# Minibinder edits against a DUF1579 domain-containing protein

The target is a DUF1579 domain-containing protein from Sphingomonadales.

Target sequence: MDLTGFWTGTYWYFDHSQPVVPFLANLDDQGGSLSGSISEPDLHFGTGMRLEAILVGLREGRRVNFAKAYDGAGPFAHRVDYNGSLSDDGKVIKGSWYLSGYWGAFEMSRELLELEEPAEESVEATLAMEFELK

Starting binder sequence: MLTITLKIKSKPLVFRPQAIVRDEDGEELELEMAGLKDPLVSTLEEAVEVSFEDIIDFLKELKRSGGRSRSYRSRRTGLFIRRR

Computed backbone of the complex, before any changes:
């Protein structure tokens, strides 16, 4: 099942020593070869910044395995291994993550975490400009 | 002259703009976009401004790539853009 598209999720440490972290993933699935990007807030150091990462992995049947590598520099650059399973309807991936002596769980879905059709703020705007696309 | 028509709907955690770019020949490019809510972009008006900026940056990348780019991440805002 093709995983291409936007996914939203959360991850957390098994011992609850750190906050639950929300994240957004933009996945490309080419015949089970996974690539993409992840964005999450920096809740570990509380900087108010976003942490950006790349994703590389594999989907084989319902098994989904990927590495998340943060764009951070120097000694704080991290690679986190994710191992999960895709739900029967193809909308949810659940599993565990591992990082050198630490581990926890994660869940991500193609549907927003809030499944209700709530009143949403909305606006429509139009910009006209000179730009040659070709 | 081209026009960018932007619709913004937001949820508490996720910001999901939708855009249509129409060129002078009437050809349309549909864009899906997603990002996490950013404390620095707290209003819909601010979200509109940064979304237009990111779409323009994506269009520059699309032109540079000869129309091959399918996906884009703004380094300024973290907003993801995918073409349909």
């Amino acid at each position: 099942m093709d995983l291409t598209g936007f996914w939203t999720g959360t991850y957390w440490y098994f011992d609850h020593s750190q906050p639950v972290v929300p994240f957004l993933a933009n996945l490309d699935d080419q015949g089970g070869s996974l690539s993409g990007s992840i964005s999450e807030p920096d809740l570990h150091f509380g900087t108010g910044m976003r942490l950006e990462a790349i994703l590389v992995g594999l989907r084989e049947g319902r098994r989904v395995n990927f590495a998340k590598a943060y764009d951070g520099a120097g000694p704080f650059a991290h690679r986190v291994d994710y191992n999960g399973s895709l739900s029967d309807d193809g909308k949810v991936i659940k599993g565990s993550w591992y990082l050198s002596g630490y581990w926890g769980a994660f869940e991500m879905s193609r549907e927003l975490l809030e499944l209700e059709e709530p009143a949403e703020e909305s606006v429509e705007a139009t910009l006209a400009m000179e730009f040659e696309l070709k | 002259m081209l026009t960018i028509t932007l619709k913004i709907k937001s949820k508490p955690l996720v910001f999901r703009p939708q855009a249509i770019v129409r060129d002078e020949d009437g050809e349309e490019l549909e864009l899906e976009m997603a990002g996490l809510k950013d404390p620095l972009v707290s209003t819909l008006e601010e979200a509109v401004e940064v979304s237009f900026e990111d779409i323009i940056d994506f269009l520059k990348e699309l032109k540079r790539s000869g129309g091959r780019s399918r996906s884009y991440r703004s380094r300024r805002t973290g907003l993801f853009i995918r073409r349909r």

Every structure and binding outcome described here is predicted by computation rather than measured.

## The binder's helix and the region around its second strand

Round 1 introduces Phe52→Asn in the binder's helix, which is expected to reduce affinity relative to the starting design. The phenyl ring lies against Ala125, Thr126 and Leu127 in the target's C-terminal strand, whereas the smaller, polar asparagine only grazes Ala125. Backbone pairing between that strand and the binder's first strand also shifts, suggesting that the ring helps hold the two in register. The starting design remains the reference, the best design so far, on which each new round builds.

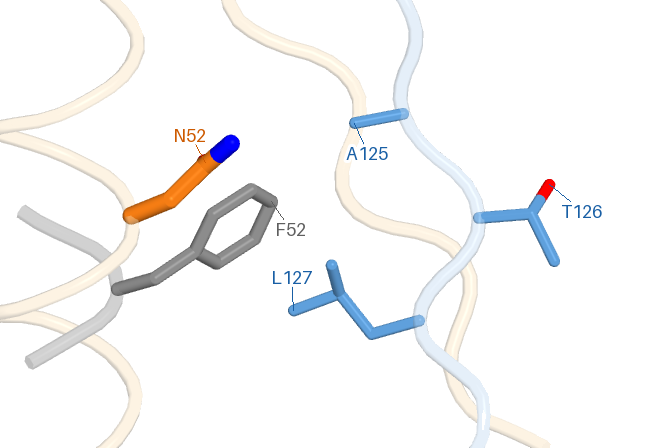
Phe52→Asn beside target Ala125, Thr126 and Leu127, with the old side chain in gray, the new one in orange and target residues in blue. Throughout, dashed lines are the polar contacts of just the one model drawn; the description keeps to bonds found in a majority of the models.

In round 2, the loop edit Leu13→Asp is favored by the calculation and is carried forward. Leucine has no consistent partner, while aspartate rests against target Pro22. No salt bridge appears, and binder Ser71 loses its hydrogen bond to target Asn26, so the contacts explain little. Aspartate may simply suit an exposed loop better than a hydrophobic residue does.

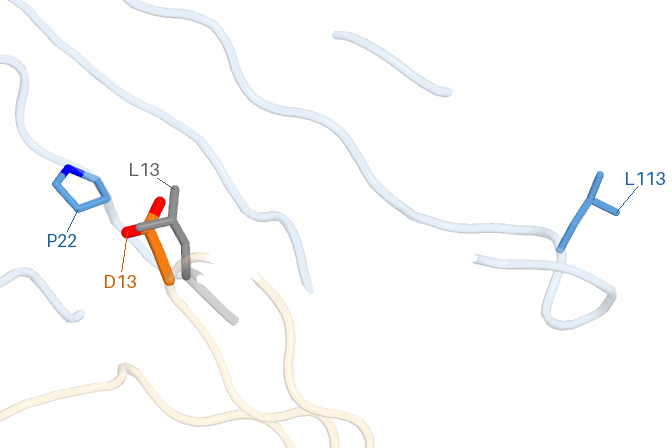
Leu13→Asp with target Pro22 and Leu113.

Round 3 combines Pro17→Gly in the second strand with Lys63→Ala in the helix, and the variant is more likely to bind, by the model. Position 17 makes no lasting target contact in either form. Alanine gives up the lysine's packing and hydrogen bond with target Glu132 but still touches Leu133. Elsewhere, binder Leu36 moves from target Phe23 and Leu24 toward Pro41, and the bond from binder Ser71 to target Asn26 returns. Neither edit can be credited alone, and both enter the reference.

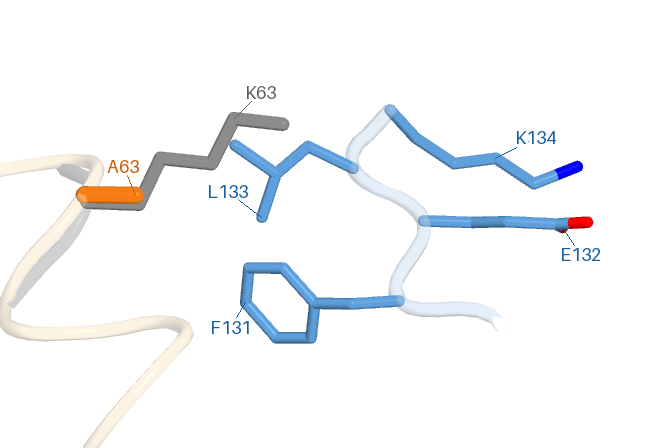
Lys63→Ala near target Phe131, Glu132, Leu133 and Lys134.

## The binder's sheet face and N-terminus

Phe80→Leu, the round 4 edit in the fifth strand, is expected to reduce affinity sharply. Phenylalanine spans target Phe6, Leu24, Asn26 and Ser37. Leucine keeps Phe6 and Leu24 but no longer reaches the polar pair, and the salt bridge from binder Arg73 to target Asp71 also disappears. Hydrophobicity alone seems insufficient on this patch of sheet, which a broad, flat ring covers more fully. The reference keeps Phe80.

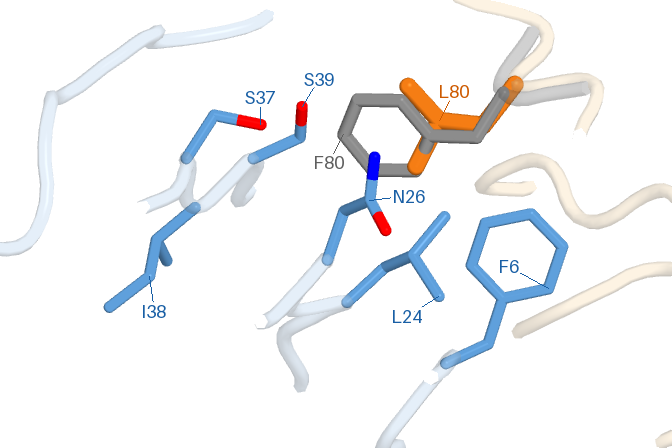
Phe80→Leu over target Phe6, Leu24, Asn26 and Ser37.

Round 5 pairs the loop edit Pro39→Asn with Phe80→Trp and is disfavored by the calculation. Tryptophan covers the same target residues as phenylalanine, while asparagine loses the proline's contact with target Gly48. The setback is milder than with leucine at position 80, consistent with a preference for an aromatic ring. It could come from the bulkier indole, a looser loop or both, and neither edit is kept.

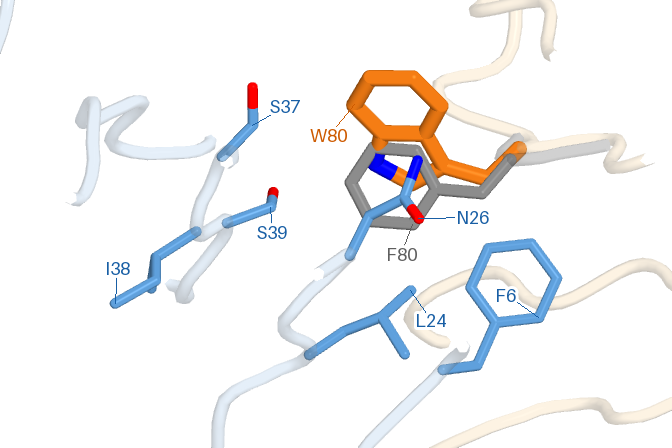
Phe80→Trp over target Phe6, Leu24, Asn26 and Ser37.

With Met1→Lys and Asp13→Leu in round 6, the binder is far less likely to bind, by the model. The N-terminal methionine packs against target Ala128 and Met129, and its backbone hydrogen-bonds to Glu130. Lysine only brushes Met129 and Glu130, which may loosen this end of the paired strands. The second edit undoes round 2, yet leucine now touches target Pro22, so that contact is not unique to aspartate. Both edits may contribute to the loss, and both are discarded.

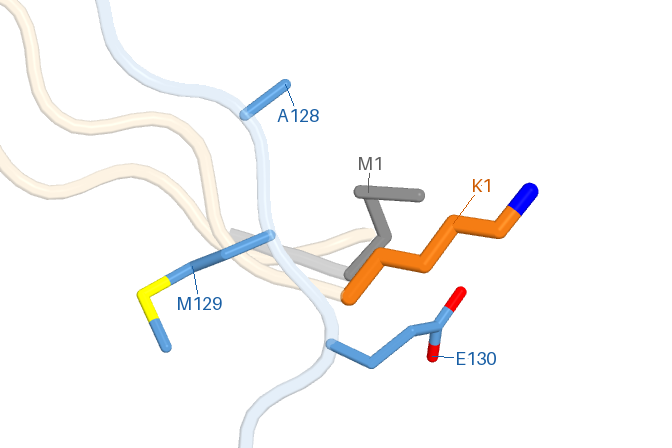
Met1→Lys beside target Ala128, Met129 and Glu130.

Round 7 makes the single edit Gly78→Ser in the fifth strand, and the calculation strongly disfavors it. Glycine sits just within reach of target Ser39, Arg50 and Glu52. With serine, the model cannot place the binder reliably, so there are no new contacts to interpret. Even a small side chain may crowd the site, or the backbone may need a conformation that only glycine adopts easily. Gly78 stays.

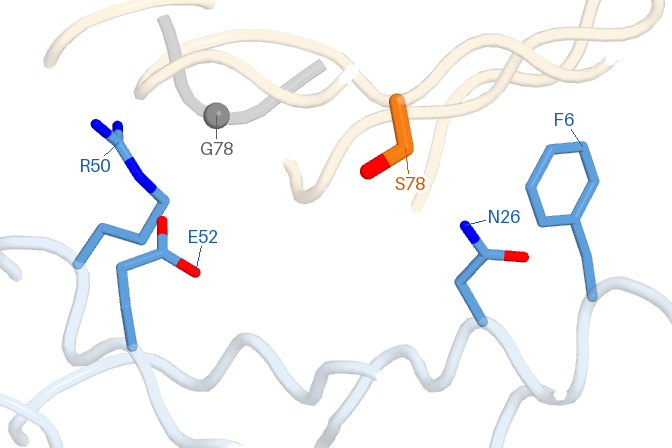
Gly78→Ser, superimposed on the reference pose, with target Phe6, Asn26, Arg50 and Glu52.

In round 8, Gly78→Asn and Arg82→His, both in the fifth strand, are expected to reduce affinity greatly. Again no dependable complex emerges. In the reference, Arg82 lies against target Phe6, hydrogen-bonds to Asn26 and forms a salt bridge with Asp28. Histidine, shorter and mostly neutral, is unlikely to do all this, but losing Gly78 could explain the result by itself. The reference is unchanged.

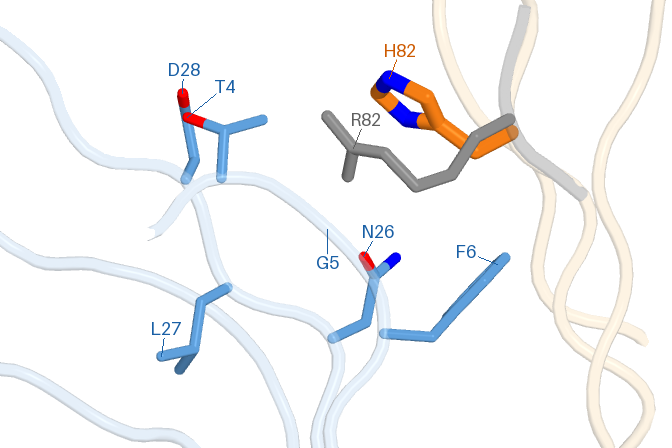
Arg82→His with target Phe6, Asn26 and Asp28.

Round 9 places Ala34→Glu in the third strand and Arg73→Leu in the fourth, a combination heavily disfavored by the calculation. Glutamate retains the alanine's contacts with target Phe6 and Leu24 and adds a hydrogen bond to Thr8, but it brings a charge onto a hydrophobic patch. Leucine touches target Ser39 and Glu52 but cannot replace the arginine's salt bridges to Glu52 and Asp71. Either change could be costly, and the pair is dropped.

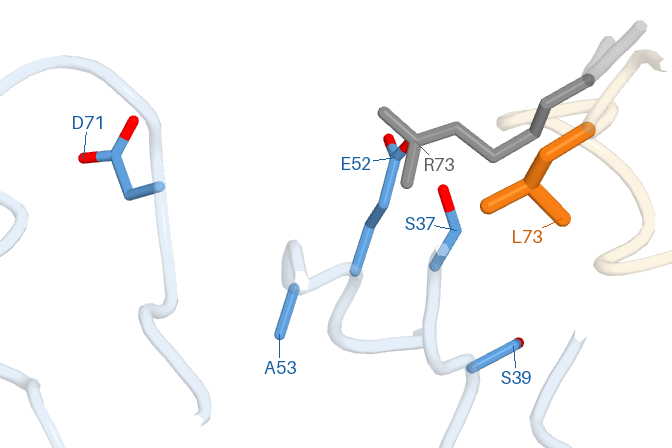
Arg73→Leu near target Ser39, Glu52 and Asp71.

Arg73→Ile and Gly78→Arg together, in round 10, leave the binder much less likely to bind, by the model. Its position on the target becomes uncertain. Isoleucine removes the positive charge facing target Glu52 and Asp71, and a new arginine at position 78 does not rescue the design. Since replacing Gly78 is damaging even alone, the cost of losing Arg73 cannot be read from this round. Neither edit is retained.

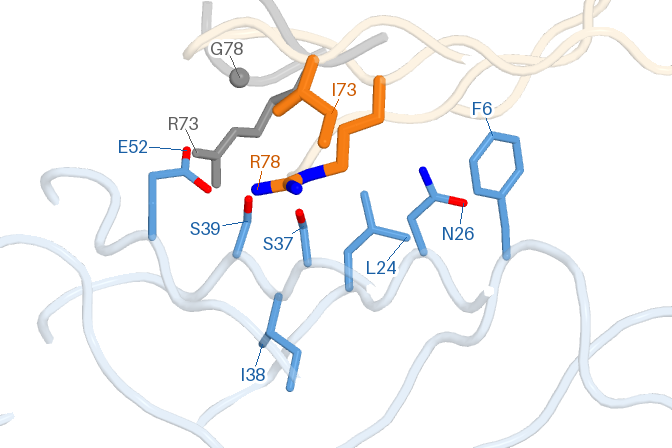
Arg73→Ile and Gly78→Arg, superimposed on the reference pose, with target Asn26, Ser37, Ser39 and Glu52.

## The third strand and neighboring parts of the interface

Round 11 tests Leu36→Ala in the third strand with Leu59→Ser in the helix, and these are expected to reduce affinity. Leu36 lies across target Ser39, Glu40 and Pro41, whereas alanine makes only glancing contact with Leu24 and Arg50. Serine loses the packing of Leu59 against target Phe131. Both edits strip away nonpolar surface, a plausible cause that cannot be assigned to one site. The reference keeps both leucines.

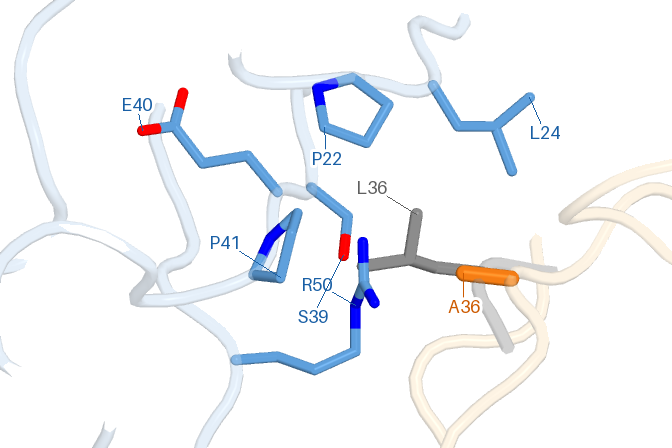
Leu36→Ala among target Leu24, Ser39, Glu40, Pro41 and Arg50.

Ala34→Lys, alone in round 12, is strongly disfavored by the calculation and is not adopted. Like glutamate, lysine touches target Phe6 and Leu24 and hydrogen-bonds to Thr8. Meanwhile binder Arg16 loses contact with target Phe6, and binder Asp13 with Pro22, as in round 9. With opposite charges giving similar pictures, the likely problem is a long side chain pushing its neighbors aside, for which the added hydrogen bond does not compensate.

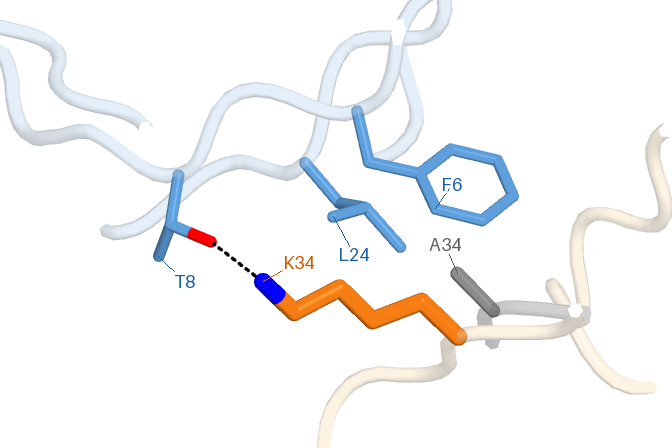
Ala34→Lys with target Phe6, Thr8 and Leu24.

Round 13 brings Leu44→Phe in the helix and Arg75→Tyr in a loop, making the binder less likely to bind, by the model. Phenylalanine meets the same target residues as leucine, Glu121, Ser122 and Val123, and position 75 stays at the fringe of target Arg50. Binder Lys9 loses contact with target Ala119, but the edited sites themselves offer no clear explanation. Both edits are set aside.

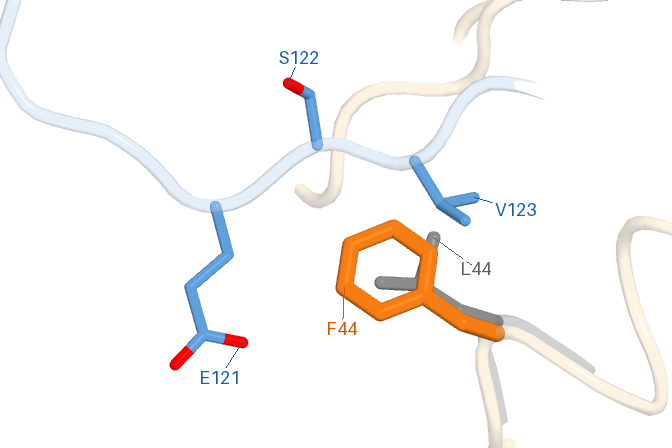
Leu44→Phe against target Glu121, Ser122 and Val123.

The round 14 edits, Ile8→Leu in the first strand and Gly78→Arg, are expected to reduce affinity severely. No trustworthy binding arrangement is found, as with every other replacement of Gly78. Ile8 pairs with target Val123 through its backbone, which leucine could in principle also do. The glycine edit is therefore the likelier cause, although the two are not separated here. The reference stands.

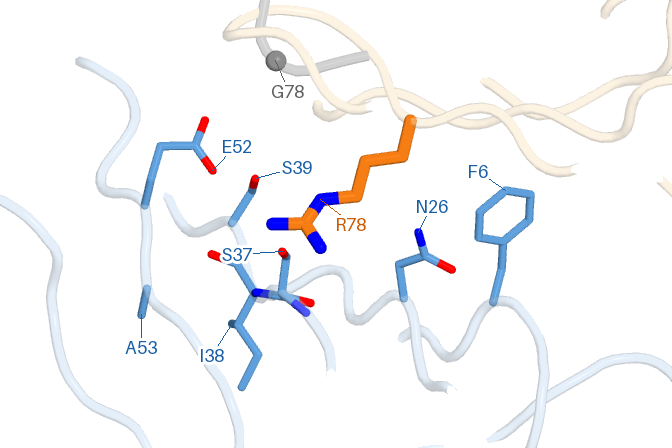
Gly78→Arg, superimposed on the reference pose, with target Asn26, Ser37, Ser39 and Glu52.

In round 15, the calculation disfavors Pro12→His, in the loop after the first strand. Both residues make only marginal contact with target Glu120, so direct interactions do not account for the difference. Proline restricts the backbone and may help shape the turn into the second strand. It remains in the reference.

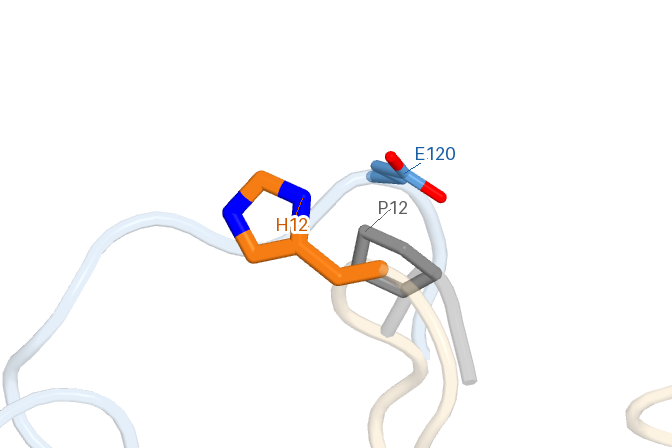
Pro12→His near target Glu120.

Round 16 combines Ala34→Val with the loop edit Thr77→Arg, and the variant is far less likely to bind, by the model. Valine keeps target Phe6 and Leu24 and also reaches Leu113, while position 77 retains its backbone hydrogen bond to target Arg50. Binder Asp13 again parts from target Pro22. Even a nonpolar enlargement at position 34 may be too much, though placing an arginine near the target's Arg50 could also be unfavorable. Neither edit is carried forward.

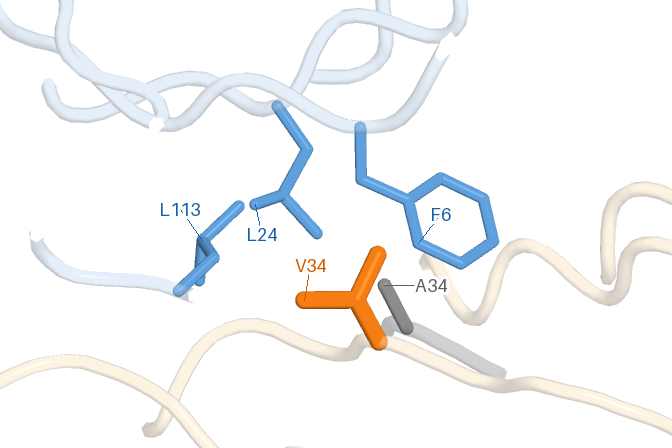
Ala34→Val with target Phe6, Leu24 and Leu113.

## Along the target's C-terminal segment

Ile20→Thr in the second strand and Lys60→Glu in the helix, made together in round 17, are expected to enhance affinity. Position 20 has no persistent target contact before or after, and glutamate lies against target Phe131 just as lysine does. The contacts thus leave the gain unexplained, and an effect on the binder's own fold is possible. Both edits join the reference, with neither singled out as the cause.

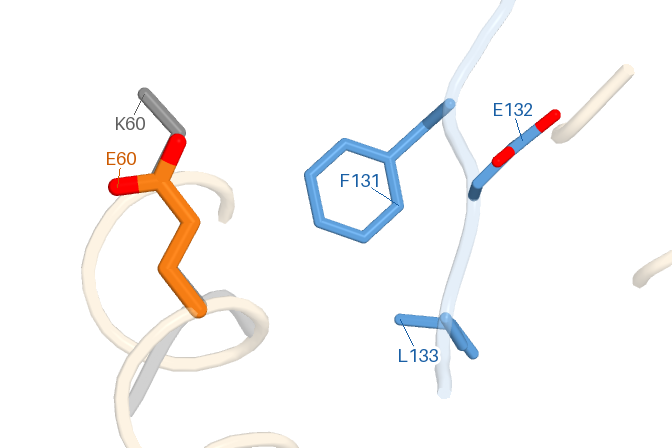
Lys60→Glu beside target Phe131, Glu132 and Leu133.

Round 18 introduces Lys11→Glu at the end of the first strand and Arg75→Lys, and is disfavored by the calculation. Lys11 packs against target Leu113 and hydrogen-bonds to the backbone of Leu112, Glu117 and Pro118. Glutamate cannot donate those bonds and brings a negative charge close to target Glu111. Position 75 remains positive and peripheral to target Arg50, so the charge reversal is the more probable cause, though it is not tested alone. Both edits are discarded.

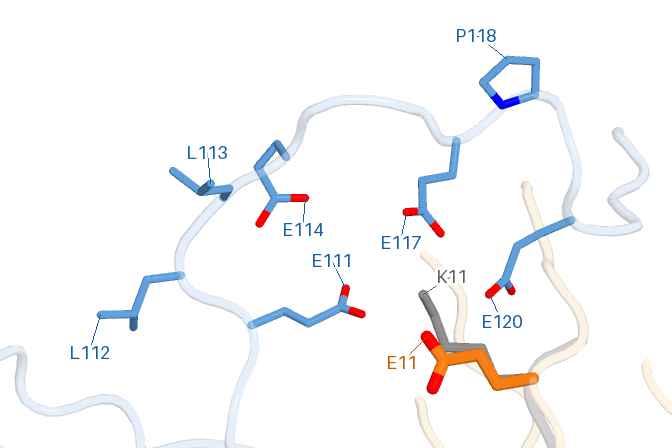
Lys11→Glu among target Glu111, Leu112, Leu113, Glu117 and Pro118.

## What the target wants from a binder

The best design overall comes from round 17 and carries Leu13→Asp, Pro17→Gly, Ile20→Thr, Lys60→Glu and Lys63→Ala. It is far more likely to bind than the starting design, by the model, and its interface is predicted with confidence.

Final binder sequence: MLTITLKIKSKPDVFRGQATVRDEDGEELELEMAGLKDPLVSTLEEAVEVSFEDIIDFLEELARSGGRSRSYRSRRTGLFIRRR

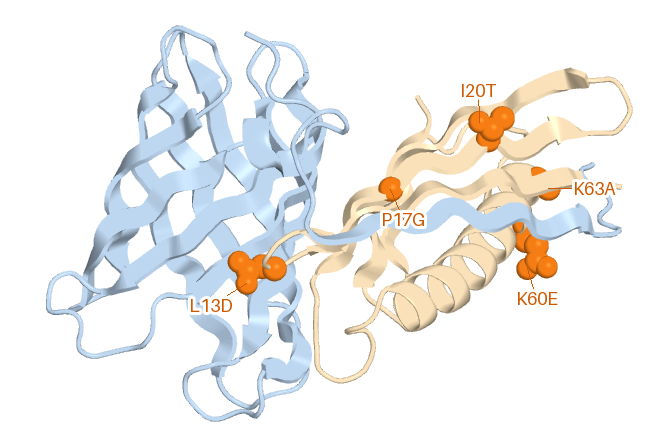
The final complex, with the target in pale blue, the binder in pale orange and side chains that differ from the start as orange spheres.

The predictions favor a binder that engages two surfaces. Along the target's C-terminal segment, the binder's first strand pairs backbone to backbone from Glu120 to Met129, and nonpolar side chains at binder positions 1, 44, 52, 56 and 59 cover the segment as far as Phe131. Binder Phe52 has the most direct support. A positive hydrogen-bond donor such as binder Lys11 appears to suit the acidic stretch just before this segment.

On the target's sheet, the predictions favor phenylalanine at binder position 80 and a small alanine at 34, both over target Phe6 and Leu24, with glycine at 78. Binder Leu36 packs near target Pro41. Around these, binder Arg73 pairs with target Glu52 and Asp71, Arg82 with target Asp28, and Asp38 with target Arg50, although no round isolates the value of these salt bridges.

The calculations argue against adding a side chain at binder position 78, enlarging 34, shrinking the rings at 52 and 80, or replacing Pro12 with histidine, and more tentatively against a negative charge at 11. The favored edits all lie at peripheral or noncontacting positions and leave the central packing residues in place.